# Exploring a nanobody's interface with an OB-fold protein

The target is an OB-fold domain-containing protein from Mesorhizobium.

Target sequence: MQWVECSGNGRIYSYSVTRRGDPYAIAFVTLDEGPKMMTNIVDCPVDKIAIDQQVSVVFRDLEGVPTPMFRPSAAL

Starting nanobody, numbered sequentially along the chain: QVQLQESGGGLVQAGDSLRLSCTTSGSISDLTMVGWFRQAPGEEREFGASIIFGVMLLYADSVKGRFTISRDNAKNTVYLQMNSLKAEDTAVYYCAALIFDPSSDSGYKIYWGQGTQVTVSS

In silico complex, binder last:
């Protein structure tokens, strides 16, 4: 599975962390191509998430649908 | 709730082209993903192609180079241009949409169309 016409990279514009139960983060991510999108931040401890952090898209399977999420670029 | 309606399926010969359309009930700009999936008889539904965040085009290896996904935001419509069709492309083609929903367990909700049959005869 391959994507085209996009780097798959962006930066965290803003984020929100929920610490009830298993901690998780949602963020607005500004893609290198310009769009700003709400998404999940994965593969990152929630206390390490920061504004302007560089992130890259990763696809997770959701019921057979390749579903975009973002993780720190250094975690690649 | 997003409603999706596929059209454009039919019977064609190997080597032919066909264009599928998927009309959405709301703005495509509000969708994390809109894309095409297919299911051949006796097989699991498989990914074909999608537009993600309105800018990222994603293709399965089996269709890359032959299929092109595109959109017309003014018509709330997504297209799948299928060229150089082969018998193995015979399937029901489904449109699907993904909406970000932080209240759900996965963070997303998935909506499916009813499907349109594509049959490629040799």
């Amino acid at each position: 599975m391959q994507w085209v016409e996009c780097s798959g990279n962006g930066r965290i514009y803003s984020y929100s962390v929920t610490r009830r139960g298993d901690p998780y983060a949602i963020a607005f991510v500004t893609l290198d191509e310009g769009p700003k999108m709400m998404t999940n931040i994965v593969d990152c401890p929630v206390d390490k998430i920061a504004i302007d952090q560089q992130v890259s898209v990763v696809f997770r399977d959701l019921e057979g649908v390749p579903t975009p999420m973002f993780r720190p670029s250094a975690a690649l | 709730q997003v409603q999706l309606q596929e059209s454009g399926g039919g019977l064609v010969q190997a080597g032919d082209s066909l264009r599928l359309s998927c009309t959405t009930s709301g703005s495509i700009s509000d969708l994390t993903m809109v894309g095409w999936f297919r299911q051949a008889p006796g097989e699991e539904r498989e990914f074909g192609a999608s537009i993600i965040f309105g800018v990222m085009l994603l293709y399965a290896d089996s269709v890359k180079g032959r299929f092109t996904i595109s959109r017309d935001n003014a018509k709330n419509t997504v297209y799948l241009q299928m060229n150089s069709l082969k018998a193995e492309d015979t399937a029901v083609y489904y449109c699907a949409a993904l909406i970000f929903d932080p209240s759900s367990d996965s963070g997303y909700k998935i909506y499916w169309g009813q499907g349109t049959q594509v049959t490629v005869s040799s």

All structures and binding changes here are computational predictions, not experimental observations.

## T to V at position 32, P to M at position 102, Y to Q at position 108

Binder T32 rests on target P68, and binder P102 grazes target Y24 and I26. Binder Y108 lies against target T67, hydrogen-bonding to T39 and the P68 backbone. Where does this candidate stand against the starting nanobody, our first working design?

Far behind in predicted binding, with no reliable placement on the target. Losing the well-connected tyrosine is a plausible cause, though the three mutations cannot be separated.

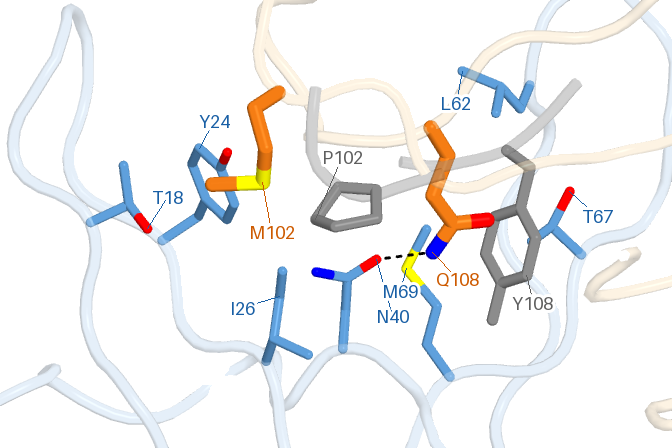
Y to Q at position 108 and P to M at position 102 near target I26 and T67, with old side chains gray, new ones orange and target residues blue. In every panel, a dashed line is a polar contact in that particular model; the text goes by what most predictions agree on, which may be fewer bonds.

## T to V at position 32, I to V at position 110

Binder T32 touches target P68, while binder I110 spans target L62, E63 and V65. If two valines were the only difference, would binding remain the same?

No, it is predicted to decrease. Binder V32 still meets target P68, but V110 reaches only target V65, suggesting that the shorter side chain covers too little surface.

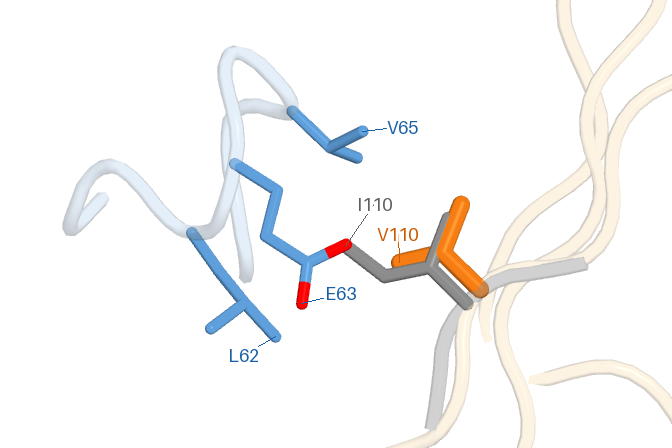
I to V at position 110 beside target L62, E63 and V65.

## T to V at position 32, F to G at position 100

Binder T32 meets target P68, and binder F100 covers target I26, M38 and T39. Could these mutations cost some grip?

Yes, the modelled grip loosens. Valine keeps threonine's contact, but glycine only brushes target M38. Removing the ring probably uncovers a largely nonpolar patch and makes the CDR3 loop floppier.

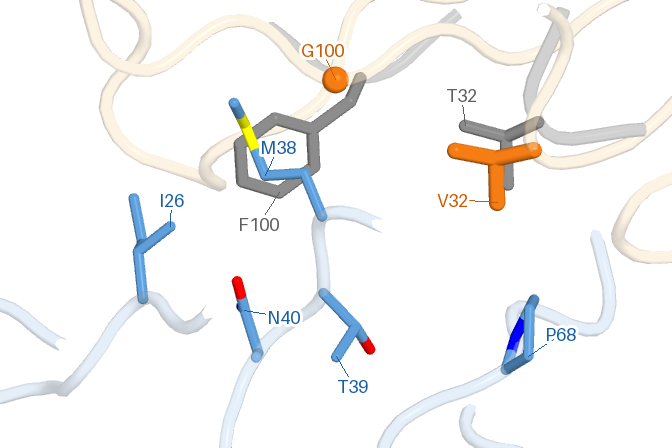
F to G at position 100 and T to V at position 32 near target I26, M38 and P68.

## F to R at position 53

In CDR2, binder F53 sits against target L31, M37, P68 and F70. Does the arginine candidate bind more tightly?

Yes, tighter binding is predicted, and it becomes the working design. R53 still touches target M37 and adds a hydrogen bond to the target's K36 backbone. Arginine plausibly suits this spot because its hydrocarbon stem can pack while its tip reaches a carbonyl.

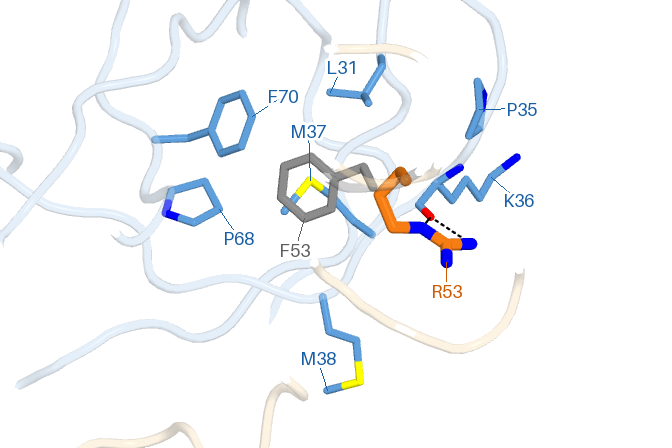
F to R at position 53 beside target L31, K36 and M37.

## L to Q at position 98, F to Y at position 100

Binder L98 contacts target T67, and binder F100 covers target I26, M38 and T39. How does this candidate compare with the working design?

Its computed binding falls far behind, and no dependable complex emerges. Both mutations add polar groups, which may be costly to bury without hydrogen-bond partners.

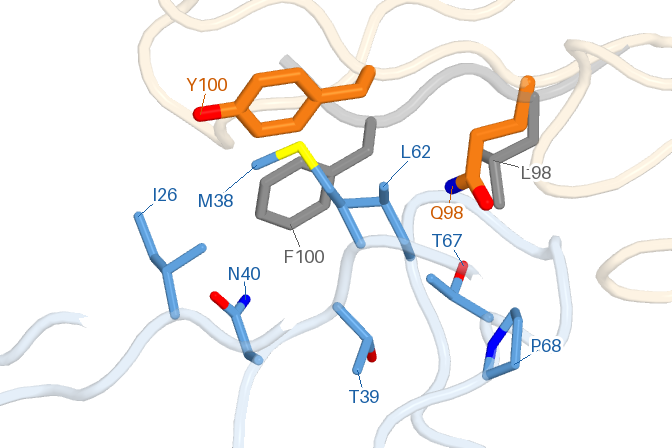
F to Y at position 100 and L to Q at position 98, overlaid on the earlier pose near target M38 and T67.

## R to D at position 53, L to Y at position 57, I to Y at position 110

Binder R53 engages target K36 and M37, binder L57 pairs backbones with target E5, and binder I110 touches target L62 and V65. Would binding stay the same after these replacements?

No, it is expected to drop sharply, and the pose is unresolved. Aspartate cannot donate arginine's hydrogen bond, and the tyrosines may crowd their neighbours; any of these could contribute.

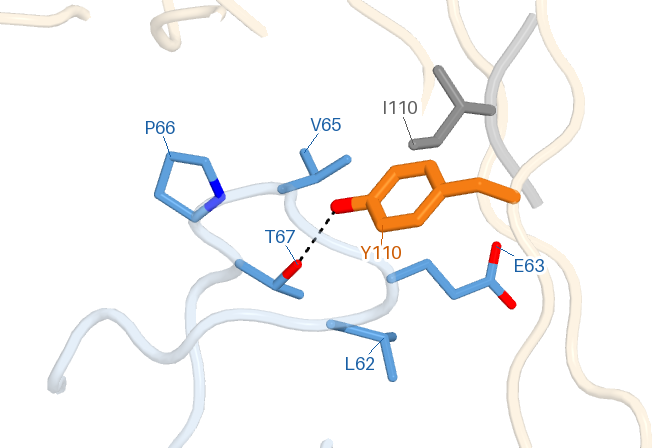
I to Y at position 110 near target L62, E63 and V65.

## P to I at position 102

Binder P102, in CDR3, only skims target I26. Could isoleucine weaken the hold?

Yes, the predicted hold weakens. I102 settles onto target I26, but binder F100 loses that same partner and binder S106 leaves target L62. The new contact may come at the expense of the surrounding loop's fit.

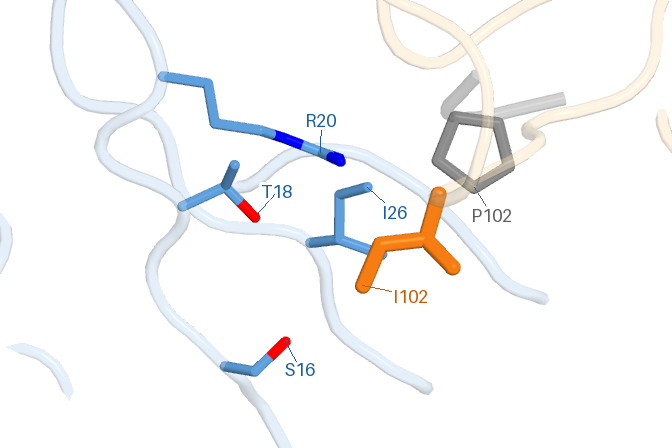
P to I at position 102 near target T18, R20 and I26.

## I to L at position 52, F to H at position 100

Binder I52 nestles among target M37, F59 and P68, while binder F100 covers target I26, M38 and T39. Does this candidate bind more tightly?

No, predicted binding is much weaker, without a trustworthy pose. Leucine branches differently and histidine is more polar, so either might disturb a close hydrophobic fit.

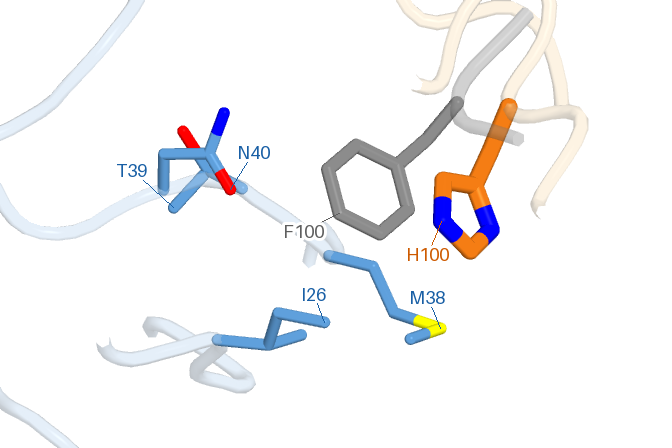
F to H at position 100, overlaid on the earlier pose near target I26, M38 and T39.

## T to I at position 32, L to F at position 58, Y to H at position 108

Binder T32 grazes target M37 and P68, and binder L58 fits among target Q2, V4, F59 and P66. Binder Y108 touches target L62, T67 and M69 and hydrogen-bonds to the P68 backbone. Where does this combination stand?

Far behind in modelled binding, with its placement uncertain. Phenylalanine may overfill leucine's space, and histidine may lack the reach of tyrosine.

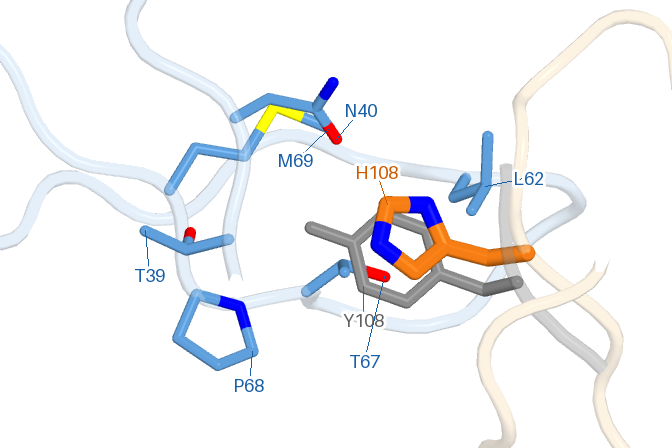
Y to H at position 108 near target T39, T67 and P68.

## T to V at position 32, I to T at position 99, K to D at position 109

Binder T32 skims target M37 and P68; binder I99 and K109 have no lasting target contact. With only these changes, would binding remain the same?

No, a decrease is predicted. Contacts at all three positions are unchanged and do not explain the result.

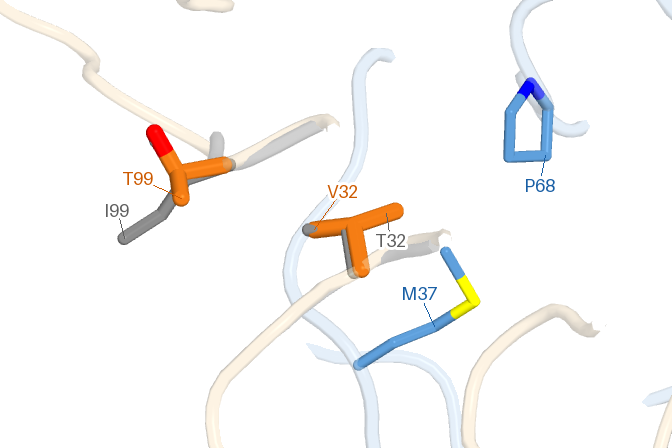
T to V at position 32 and I to T at position 99, with target M37 and P68.

## M to Y at position 56, Y to H at position 108

Binder M56 tucks among target C6, G8, L31 and V57, while binder Y108 engages target L62 and T67 through M69. Could this pair cost some grip?

Yes, the computed grip loosens greatly, leaving no clear pose. A rigid ring may fit poorly where methionine can bend, although losing Y108 could also be responsible.

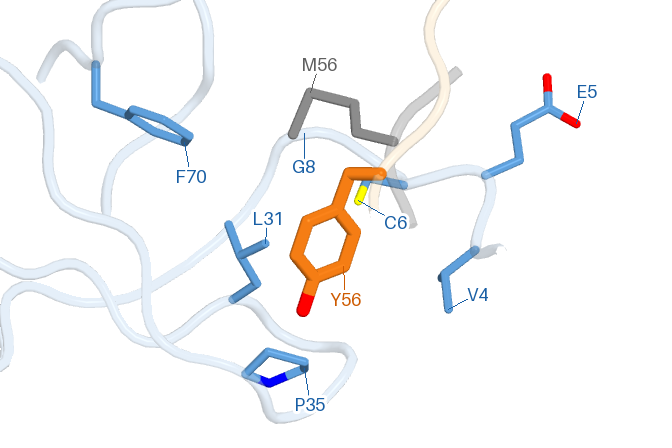
M to Y at position 56 near target C6, G8 and L31.

## L to E at position 58, Y to H at position 59, I to A at position 110

Binder L58 contacts target Q2, V4, F59 and P66, binder Y59 pairs backbones with target W3, and binder I110 meets target L62 and V65. Is binding tighter after these mutations?

No, it is predicted to be far weaker, and the arrangement is uncertain. Burying glutamate's charge and trimming isoleucine are both plausible penalties.

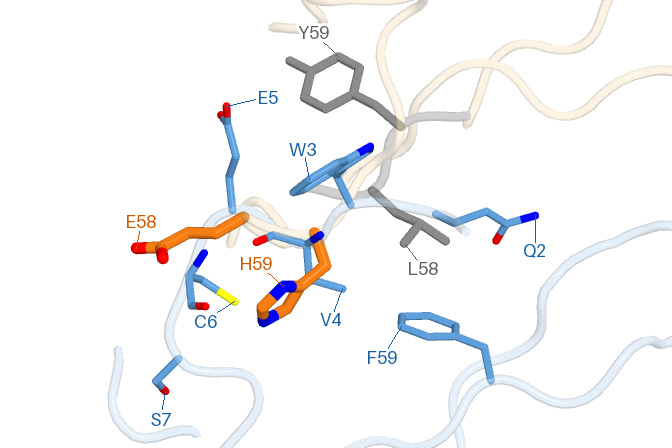
L to E at position 58 and Y to H at position 59, overlaid on the earlier pose near target W3, V4 and F59.

## M to A at position 33

In CDR1, binder M33 lightly touches target V65, P66 and P68. Where does alanine leave the candidate relative to the working design?

Far behind in predicted binding. A33 has no persistent target contact, and binder L57 stops packing against target E5. These small changes hardly explain so large a drop.

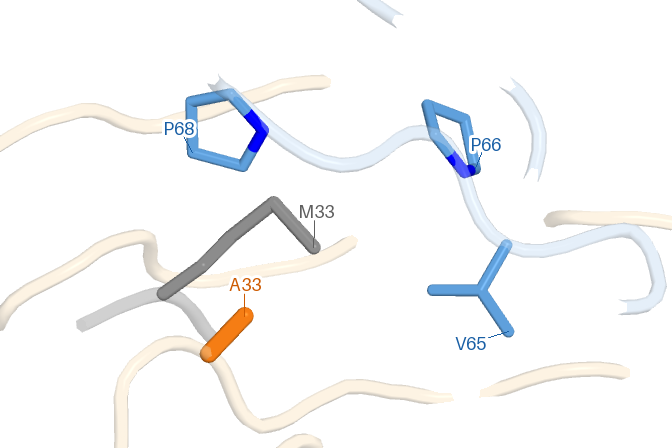
M to A at position 33 near target V65, P66 and P68.

## V to G at position 55

Binder V55 leans on target E33 and P35. If glycine were the only difference, would binding hold steady?

No, it is expected to decrease. Both contacts vanish, and binder I52 leaves target M37. The lost packing apparently outweighs a regained hydrogen bond from binder Y108 to target T39.

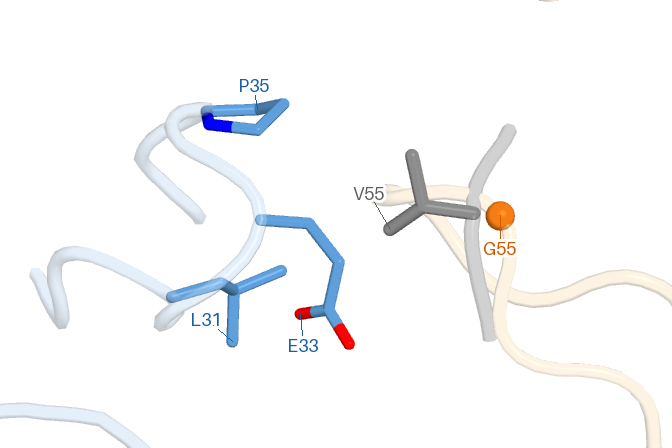
V to G at position 55 near target L31, E33 and P35.

## T to V at position 32, M to L at position 33, R to F at position 53

Binder T32 and M33 brush the surface around target P68, while binder R53 engages target K36 and M37. Could these mutations loosen the grip?

Yes, the modelled grip loosens. Binder V32, L33 and F53 rest on target P68, V65 and M37, respectively, but the bond to the target's K36 backbone is gone. The added packing may not repay that loss.

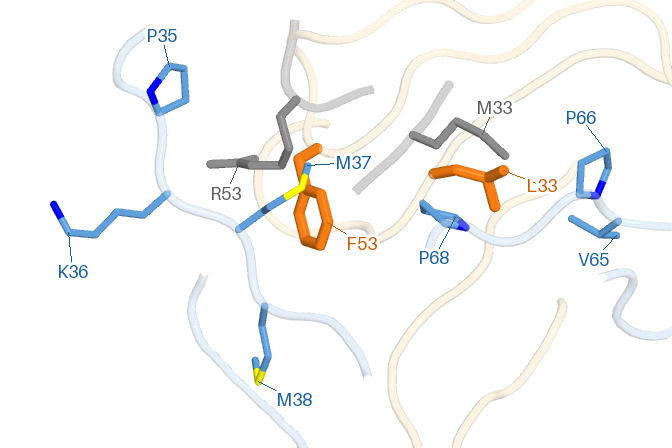
R to F at position 53 and M to L at position 33 near target K36, M37 and V65.

## M to A at position 33, P to I at position 102

Binder M33 grazes target V65, P66 and P68, and binder P102 skims target I26. Does a candidate with both mutations bind more tightly?

Yes, predicted binding tightens, and both join the working design, although each alone is unfavorable. A33 has no steady target contact, I102 meets target I26, and binder Y108 gains a hydrogen bond to target T39 and packing against target P68. Perhaps the smaller alanine lets the altered CDR3 settle differently.

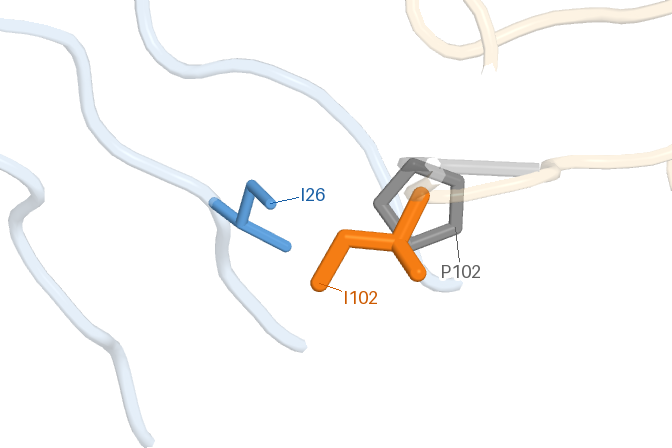
P to I at position 102 beside target I26.

## R to K at position 53, I to T at position 99, D to G at position 105

Binder R53 touches target L31 and M37 and bonds to the K36 backbone; binder I99 and D105 lack stable target contacts. Where does this candidate stand?

Ahead in computed binding, so all three mutations carry forward. K53 keeps target M37 without the backbone bond, while T99 and G105 still lack steady contacts. Binder D61 gains a hydrogen bond to target W3, and binder I102 and S106 reach target M38 and Y24, respectively. Glycine may help the loop turn, but no single mutation can take the credit.

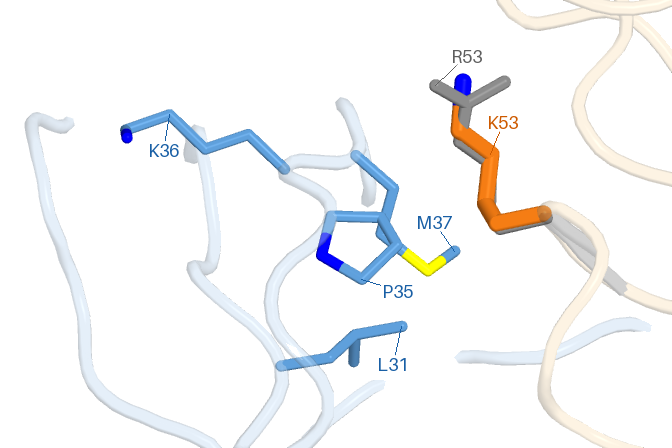
R to K at position 53 near target L31, K36 and M37.

## What the predictions favor

That last candidate is the best overall, with far stronger predicted binding than the start. It carries A33, K53, T99, I102 and G105.

Final sequence: QVQLQESGGGLVQAGDSLRLSCTTSGSISDLTAVGWFRQAPGEEREFGASIIKGVMLLYADSVKGRFTISRDNAKNTVYLQMNSLKAEDTAVYYCAALTFDISSGSGYKIYWGQGTQVTVSS

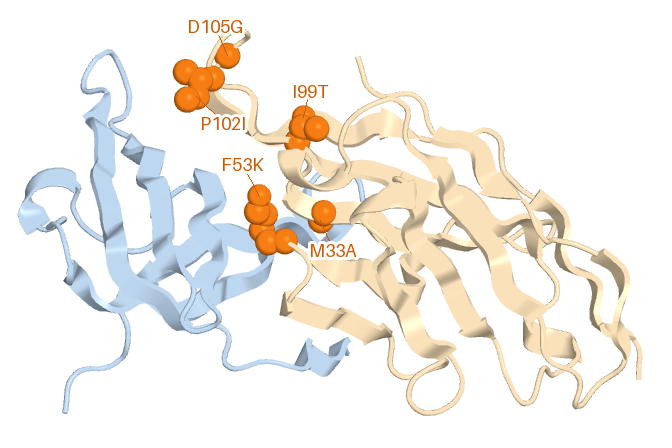
The final complex, with the target pale blue, the binder pale orange and side chains that differ from the start as orange spheres.

The predictions favor a broad hydrophobic interface edged with hydrogen bonds. In CDR2, binder I52, M56 and L58 supply nonaromatic, nonpolar side chains around target F59, and binder V55 covers target P35. Binder L57, Y59 and D61 pair backbones with the target's N-terminal stretch. Position 53 does best with a long, positively charged side chain lying against target M37.

In CDR3, the favored pattern is phenylalanine at 100 over target I26 and M38, leucine at 98 against target T67, and tyrosine at 108 bonding to target T39 and P68. Binder I110 joins framework F37 and W112 around target V65.

The predictions discourage stripping positions 55, 100 or 110 of bulk, adding polarity at 58, 98 or 100, placing rings at 56, 58 or 110, and replacing Y108, though most of this evidence comes from combined mutations. They favor alanine at 33 and isoleucine at 102 as a pair, and disfavor either one alone.